The chemical problem on HemK methyltransferase family member 1 from Daphnia is how to cover a largely helical surface where greasy side chains lie among charged and polar ones. A binder must bury the first kind without stranding the second. Every structure here, and every verdict on whether binding rises, falls or holds, comes from computation rather than measurement.

Target: MIHSYRAMLSRIHASALNRHTSGKAVKHLIQCWTKKFEENQVPEAEISIKHIISSILGLQNVTRLDTVRNQILTDDEYHRLLVKTDLRLKRMPVKPETEDLVSIASELVHQLTAEEGNLFKPYCFEIGCGSGAISLALLSKHDKLRCMAIDANPAAVSLSRLNSELLGLADRASFSIAKLEDDGAIHGFSTPDSIKYDILVSNPPYIPTGEISGLEPEIFRYEDHLALDGGPDGTRLIETIIRNSPKWLRGGAFIVLEIDPRQTKIIQLISQDCGSYAGISVRKDCFGVDRFVVLRCK

Starting binder, an 81-residue minibinder with three helices: GSLSSRDVFFLTHIINEGTSLLILLASEGVLDEESVDQIYDAAARAIREYFRGSGYGEQIEAILARIKRAFRRFYERYLRS

The predicted pose of the binder on its target:
Amino acid sequence: MIHSYRAMLSRIHASALNRHTSGKAVKHLIQCWTKKFEENQVPEAEISIKHIISSILGLQNVTRLDTVRNQILTDDEYHRLLVKTDLRLKRMPVKPETEDLVSIASELVHQLTAEEGNLFKPYCFEIGCGSGAISLALLSKHDKLRCMAIDANPAAVSLSRLNSELLGLADRASFSIAKLEDDGAIHGFSTPDSIKYDILVSNPPYIPTGEISGLEPEIFRYEDHLALDGGPDGTRLIETIIRNSPKWLRGGAFIVLEIDPRQTKIIQLISQDCGSYAGISVRKDCFGVDRFVVLRCK
Amino acid sequence: GSLSSRDVFFLTHIINEGTSLLILLASEGVLDEESVDQIYDAAARAIREYFRGSGYGEQIEAILARIKRAFRRFYERYLRS
């Protein structure tokens, strides 16, 4: 079904370009597919499309594209472009463990509701909302839930807002452009001191973005972030969330984080060192792998 | 209305791919009314097939109507730019 839909979109794209032949020029295709790959979080978007086009044109390297920037692809070359870009994009499916994250968070919302009673209106905070899929799935399952979600990418926030409107959930969802910094500050967003969230959810990126390479596209998606055990974006983001979350959360609130299994021990140690958490547990994904940490604030 | 997590993930995926193509065609300077209609029809077909026999028919048609209006509004903004 998704493959059939994407095939139809590819044909629609080709048809539109046939009605507007200047759209097949190399320089134009690089610009347009770079944006498409960026929107789909393909690592090294511009260079990826340059390699694809260079391969189609039989060029030895991507620097030769400058000599053909005004060249119009033939219909056969353009068809091959669509096939290769479609293969590149197929690595962006919804991950099965994202459903598990929502299931865990939903269980905790039910638990909080049972503890607090029928007047309780739970409030979720999501850091790194992407398309809004996690928050919107939770809202669809829990009529009294409200969500505040942030993302550093303005395009992600725009898409999240659109999805919330289209699904009829916008009245209970707020999306803001904001970034959590290493010192625990959130630039572009502030929560009034009078607001404390009941549950925090985050699926931070932990798969490292590969550099430009001839590596298989699947490798870009599954490489660890550089120095998760010591690099700038490794355990620091997760540690920053864990150390700073109590200032955003009420007593008894939950945190649900997706993690790399190799981080389990260090995350438990960080959580214990904080002194702010009454409970720390590790949960498995649908493949039986330690994938999530659940924390409960004191 | 309680769509499952999988249902919401499916809907957001269809919407994301459709809006991405609208944006791409606009940036290529080739967005036209025919493309907008075809993208909507493809999205609507995929969504209706996924929810066939589900009991969500009225809710799904409301969602599709919103998608159609949103895609039309995107095109109208593009024409004015």

Mutations are always in the binder. Each mutant is built on the incumbent, the best design so far, and compared with it.

## E17D and R66N

Binder E17 lies against target Y5, while R66 touches target L166 and hydrogen-bonds to its backbone. Does binding survive E17D and R66N intact?

Result: No, it is predicted to weaken. N66 keeps both interactions, and D17 trades Y5 for a salt bridge with target R6. The new charge pair may not repay the lost aromatic contact.

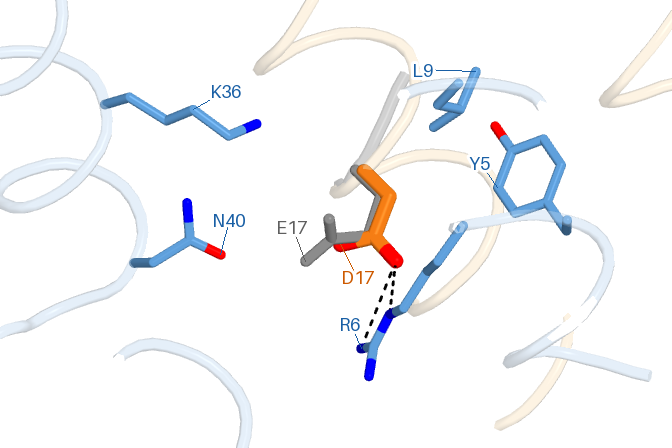
E17D near target Y5 and R6, with the old side chain gray, the new one orange and target residues blue. Dashes in these pictures mark polar contacts in a single prediction; some don't hold up in repeat predictions, and the text doesn't count them.

## L3F and E28R

Binder L3 makes a backbone hydrogen bond with target S140, and E28 hydrogen-bonds with target H13 and H28. How would binding shift with L3F and E28R?

Result: It would likely weaken. F3 keeps its bond, while R28 gives up both histidines for target C32. The charge reversal is a plausible cause, though it is not tested alone.

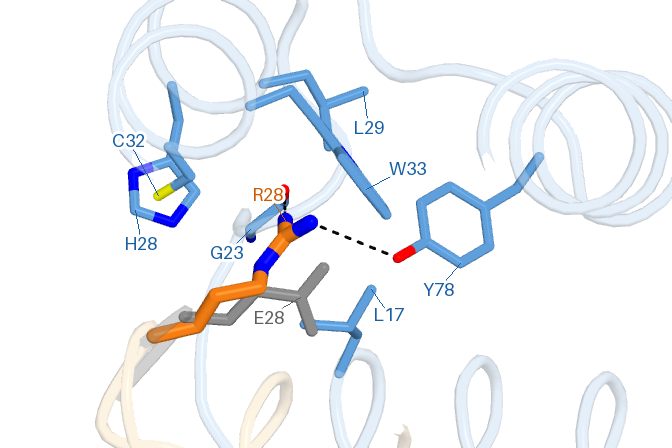
E28R near target H28 and C32.

## V8L and S20A

In the first helix, V8 nestles against target L136 and A137, and S20 grazes target K36. Do V8L and S20A leave affinity intact?

Result: No, predicted affinity drops sharply, and no reliable complex emerges. Leucine may be too long for valine's space, but there are no contacts to confirm that.

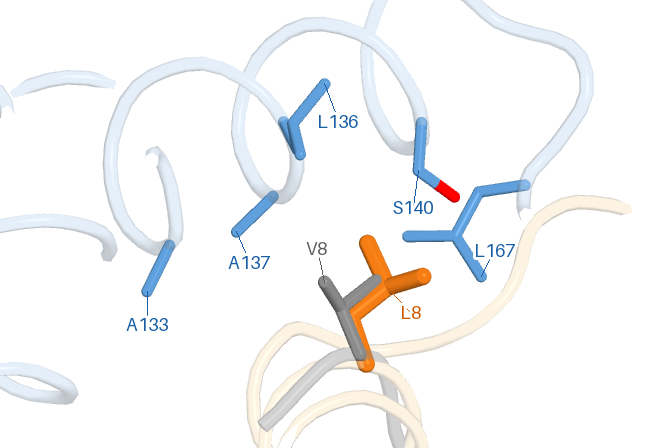
V8L near target L136 and A137.

## V30N and R66Y

Binder loop residue V30 rests on target L17 and H20, and R66 holds target L166. With V30N and R66Y, is affinity gained or lost?

Result: Much is lost in the prediction, and the binder's placement becomes uncertain. Either a polar amide beside leucine or a bulky ring at 66 could be responsible.

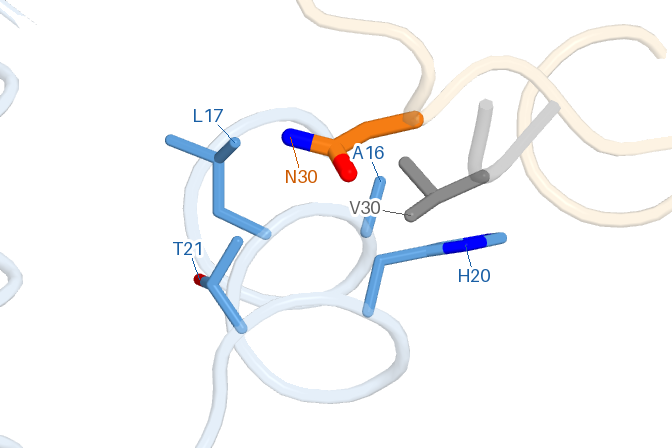
V30N near target L17 and H20.

## S2A, V8L and G29A

Binder S2 and G29 only brush target S140 and H28, respectively, while V8 sits on target L136 and A137. After S2A, V8L and G29A, does the binder attach better?

Result: No, it is expected to attach far less well, again without a trustworthy placement. Two collapses now share V8L, which suggests a tight space at position 8 without proving it.

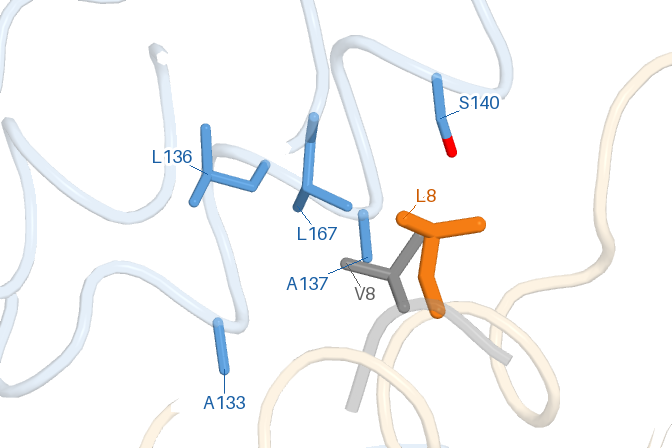
V8L beside target A133, L136 and A137.

## Q38E and A43I

On the second helix, Q38 touches target I12 and A43 touches target Y5. Suppose we make Q38E and A43I. Is this a poorer binder?

Result: Yes, it is predicted to be poorer. Both residues keep their partners, but binder I39 loses target L9. Extra bulk at 43 may displace the helix, or a charge may suit I12 badly.

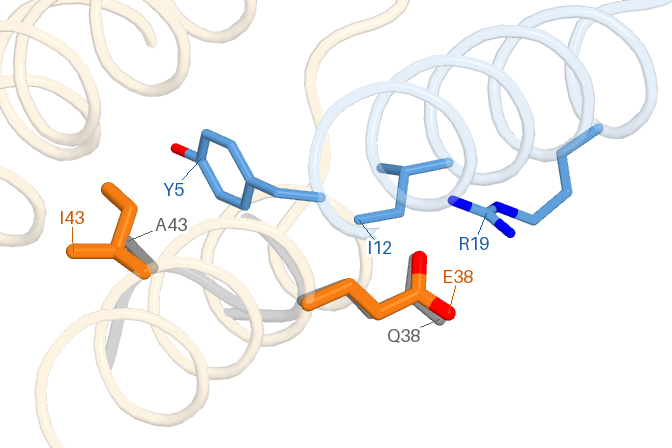
Q38E and A43I near target Y5 and I12.

## S20D, L24Q and L25F

Binder S20 skims target K36, L24 meets target H13 and W33, and L25 meets target H13 and A16. Does binding survive S20D, L24Q and L25F?

Result: Yes, and it is predicted to improve, so all three carry forward. D20 forms salt bridges with target K36 and R91, Q24 keeps leucine's partners, and F25 adds target I12. Complementary charge and a broader hydrophobic face could both help.

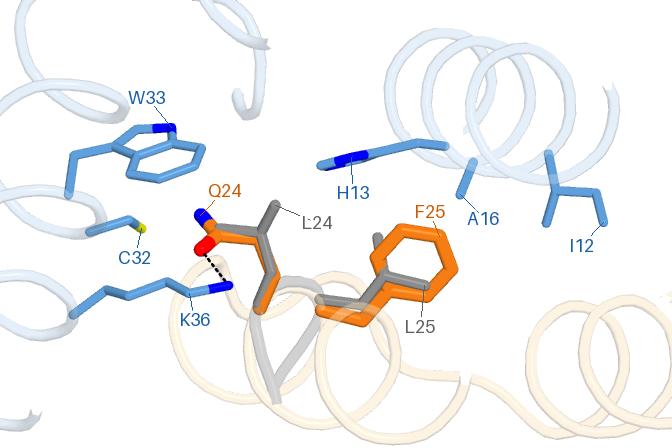
L24Q and L25F near target I12, H13, A16 and W33.

## E17Y, Q24R and Y50I

Binder E17 now pairs with target R6, Q24 touches target H13 and W33, and Y50 touches target M1. How would E17Y, Q24R and Y50I shift binding?

Result: It would probably weaken. Y17 reaches target Y5 and R6, and I50 keeps M1, but R24 loses W33 and binder D20 loses its salt bridge to target K36. Arginine near that lysine may upset the local charge balance.

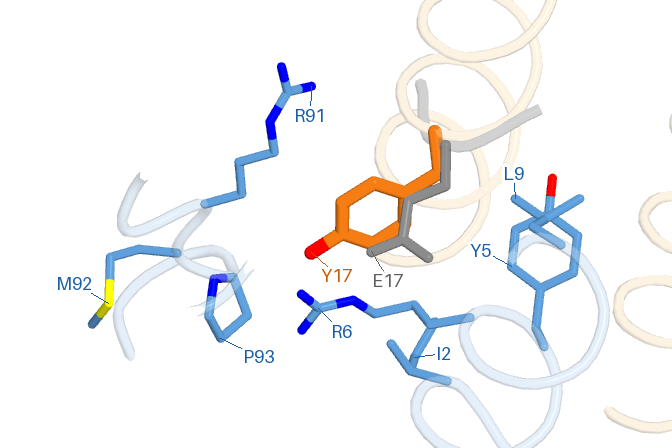
E17Y near target Y5 and R6.

## F9R, F25Y and A42V

Binder F9 fills a patch including target V94, T98, V102 and A133. F25 covers target I12, H13 and A16, and A42 meets target Y5 and M8. Do F9R, F25Y and A42V leave affinity intact?

Result: No, computed affinity falls steeply, with no dependable bound arrangement. Burying arginine's charge in a largely nonpolar patch is the likeliest cost, though the other mutations may contribute.

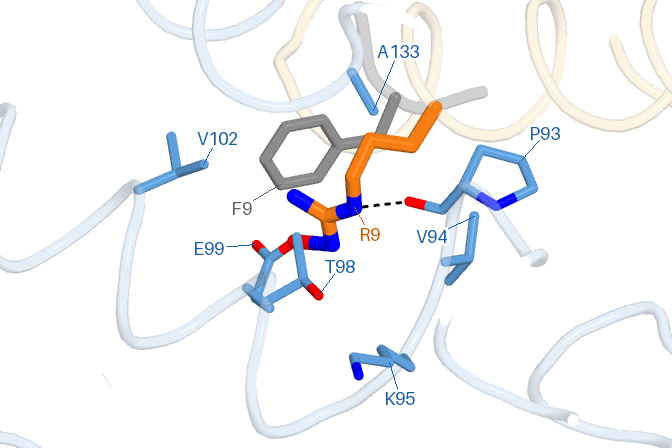
F9R near target V94, E99, V102 and A133.

## R6V and A43S

Binder R6 forms a salt bridge with target E99, and A43 lies against target Y5. Does the R6V and A43S mutant gain or lose affinity?

Result: It loses predicted affinity. V6 hardly reaches E99, and S43 has no lasting contact. Removing a charge pair and making a small hydrophobic contact polar could each cost something.

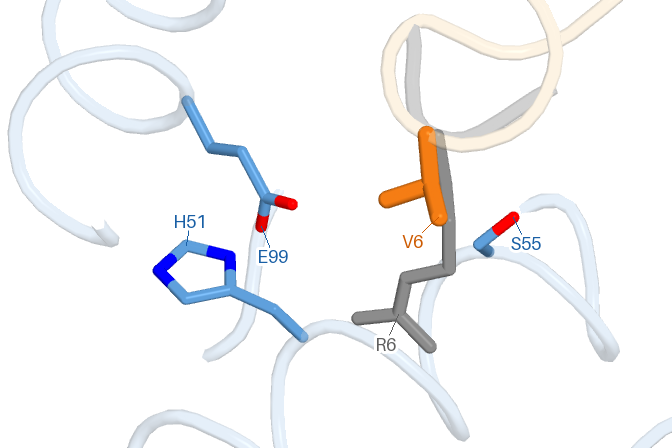
R6V near target E99, with the old binder overlaid on the new pose.

## T12V and E17Y

Binder T12 sits against target N163, and E17 pairs with target R6. After T12V and E17Y, does the binder attach better?

Result: Yes, it is predicted to, and both mutations join the incumbent. V12 keeps N163, with a methyl replacing a hydroxyl that may be costly to bury. Y17 spans target Y5 and R6. The earlier loss with E17Y may therefore reflect its companions.

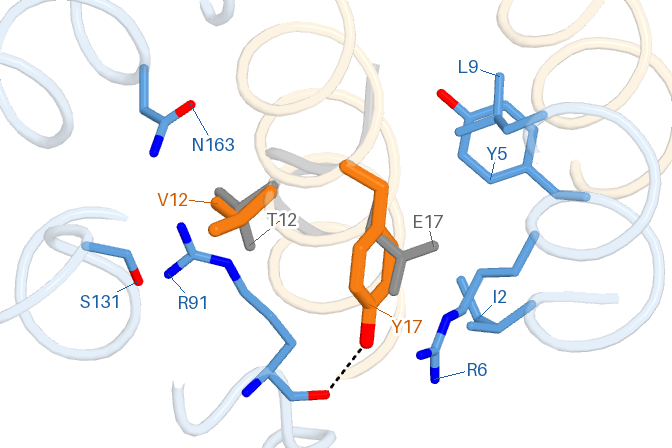
T12V and E17Y near target N163, Y5 and R6.

## F9I and L21F

Binder F9 occupies the patch around target V102 and A133, and L21 touches target L9 and H13. Suppose F9I and L21F are present. Is the binder poorer?

Result: Yes, far poorer by prediction. F21 adds target S10, but I9 no longer reaches V102 or A133. Position 9 seems to need the ring's reach as well as its hydrophobicity, although F21 could also crowd its site.

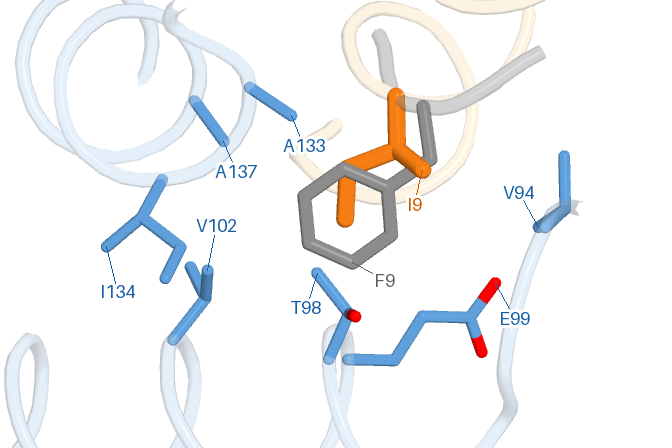
F9I near target V94, V102 and A133.

## V12Q and Q38V

Binder V12 contacts target N163, and Q38 contacts target I12. Does binding survive V12Q and Q38V intact?

Result: No, modelled binding weakens greatly. V38 keeps I12 and Q12 adds target A133, while binder I63 loses target L167. The contacts hardly explain so large a fall; perhaps a long polar amide fits badly where threonine and valine fit.

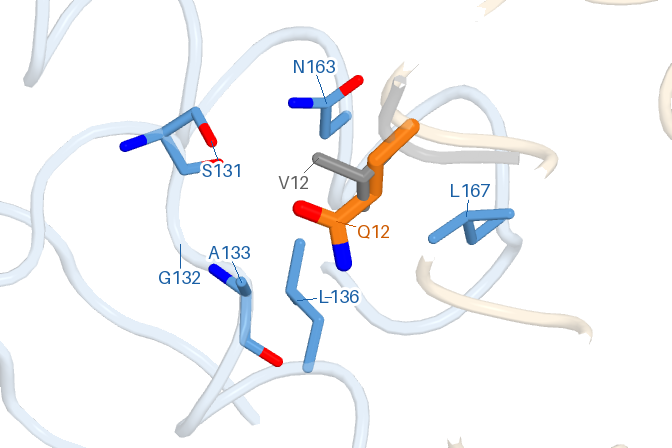
V12Q near target A133, N163 and L167.

## F10M, I14W and R66L

Binder F10 covers target M1 and I2, I14 meets target I2 and Y5, and R66 bonds to the backbone of target L166. How would binding shift with F10M, I14W and R66L?

Result: It would likely weaken. Neither M10 nor W14 holds a stable contact, and L66 touches L166 without the hydrogen bond. Tryptophan may be too large to sit against the target's first helix.

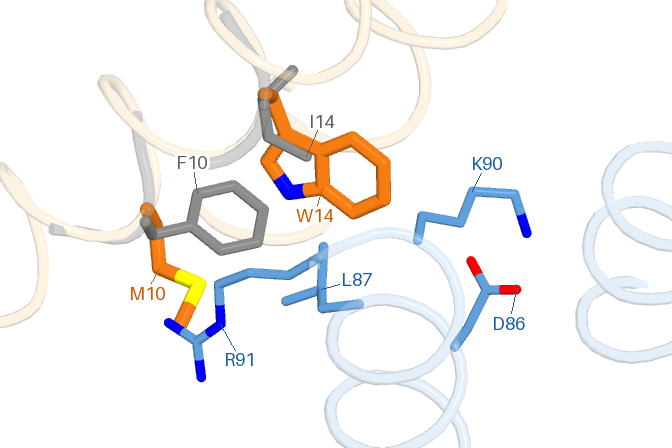
F10M and I14W with target D86, L87, K90 and R91, the old binder overlaid on the new pose.

## Y17E and F25L

Binder Y17 spans target Y5 and R6, and F25 covers target I12, H13 and A16. Do the reversions Y17E and F25L leave affinity intact?

Result: No, predicted affinity drops. E17 touches Y5 and regains the R6 salt bridge, while L25 loses I12. At least one ring appears to help, probably by burying more surface.

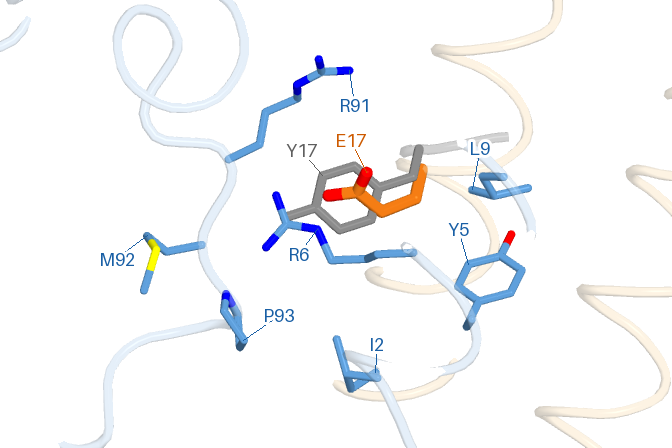
Y17E near target Y5 and R6.

## Q24M and V30M

Binder Q24 hydrogen-bonds to target H13 and K36 and touches W33, while V30 rests on target H20. With Q24M and V30M, is affinity gained or lost?

Result: Neither; predicted affinity is about the same, and the incumbent stays. Neither methionine keeps a consistent contact, which suggests these interactions contribute little.

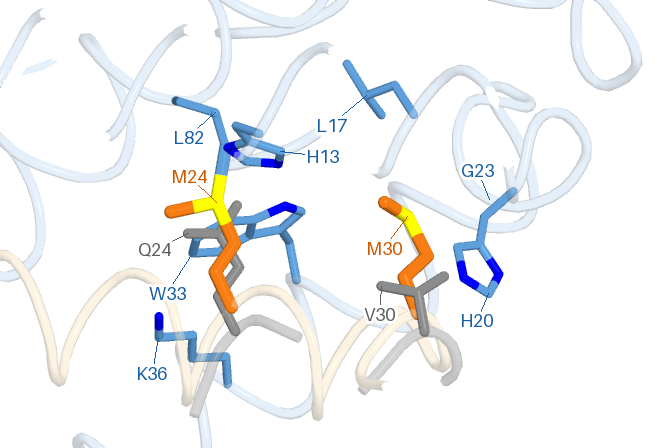
Q24M and V30M near target H13, H20, W33 and K36.

## S5P and E28L

Near the start of the first helix, S5 touches target V102; farther along, E28 hydrogen-bonds to target H13. After S5P and E28L, does the binder attach better?

Result: Yes, better attachment is predicted, and both are kept. P5 retains V102 and adds target K141, while L28 only grazes H13. Proline is often comfortable in a helix's first turn and may steady it. The lost hydrogen bond seems dispensable.

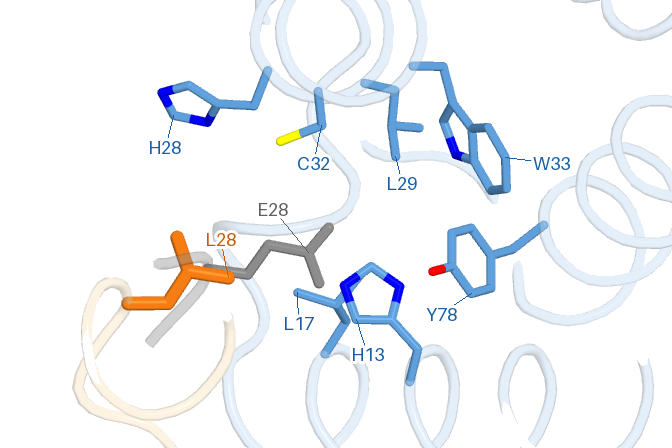
E28L near target H13, H28 and W33.

## What the target wants

That last mutant is the best overall, with predicted binding far better than the start and a confidently modelled interface. It carries S5P, T12V, E17Y, S20D, L24Q, L25F and E28L.

Final binder: GSLSPRDVFFLVHIINYGTDLLIQFASLGVLDEESVDQIYDAAARAIREYFRGSGYGEQIEAILARIKRAFRRFYERYLRS

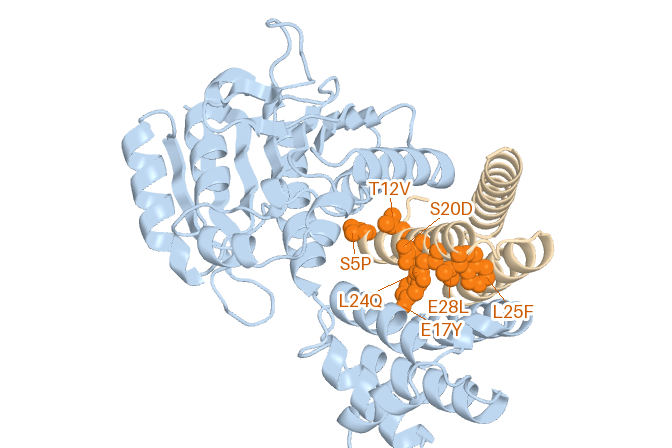
The final complex, with the target pale blue, the binder pale orange and side chains changed from the start as orange spheres.

Since mutations always come in groups, individual preferences remain inferences. The predictions favor a mostly hydrophobic face on the binder's first helix: compact valines at 8 and 12, phenylalanine at 9 against target V102 and A133, and F10 and I14 along the target's first helix. Farther along that target helix, they favor aromatic rings at binder positions 17 and 25, and a small alanine at 43.

Around this core they favor matched polar groups: binder R6 with target E99, D20 with target K36, and R66 with the backbone of target L166. Proline suits position 5, while the hydrogen bonds from 24 and 28 look expendable.

The predictions discourage extra bulk at 8 and 14, a charged or shorter residue at 9, a long polar one at 12, and arginine at 24 or 28.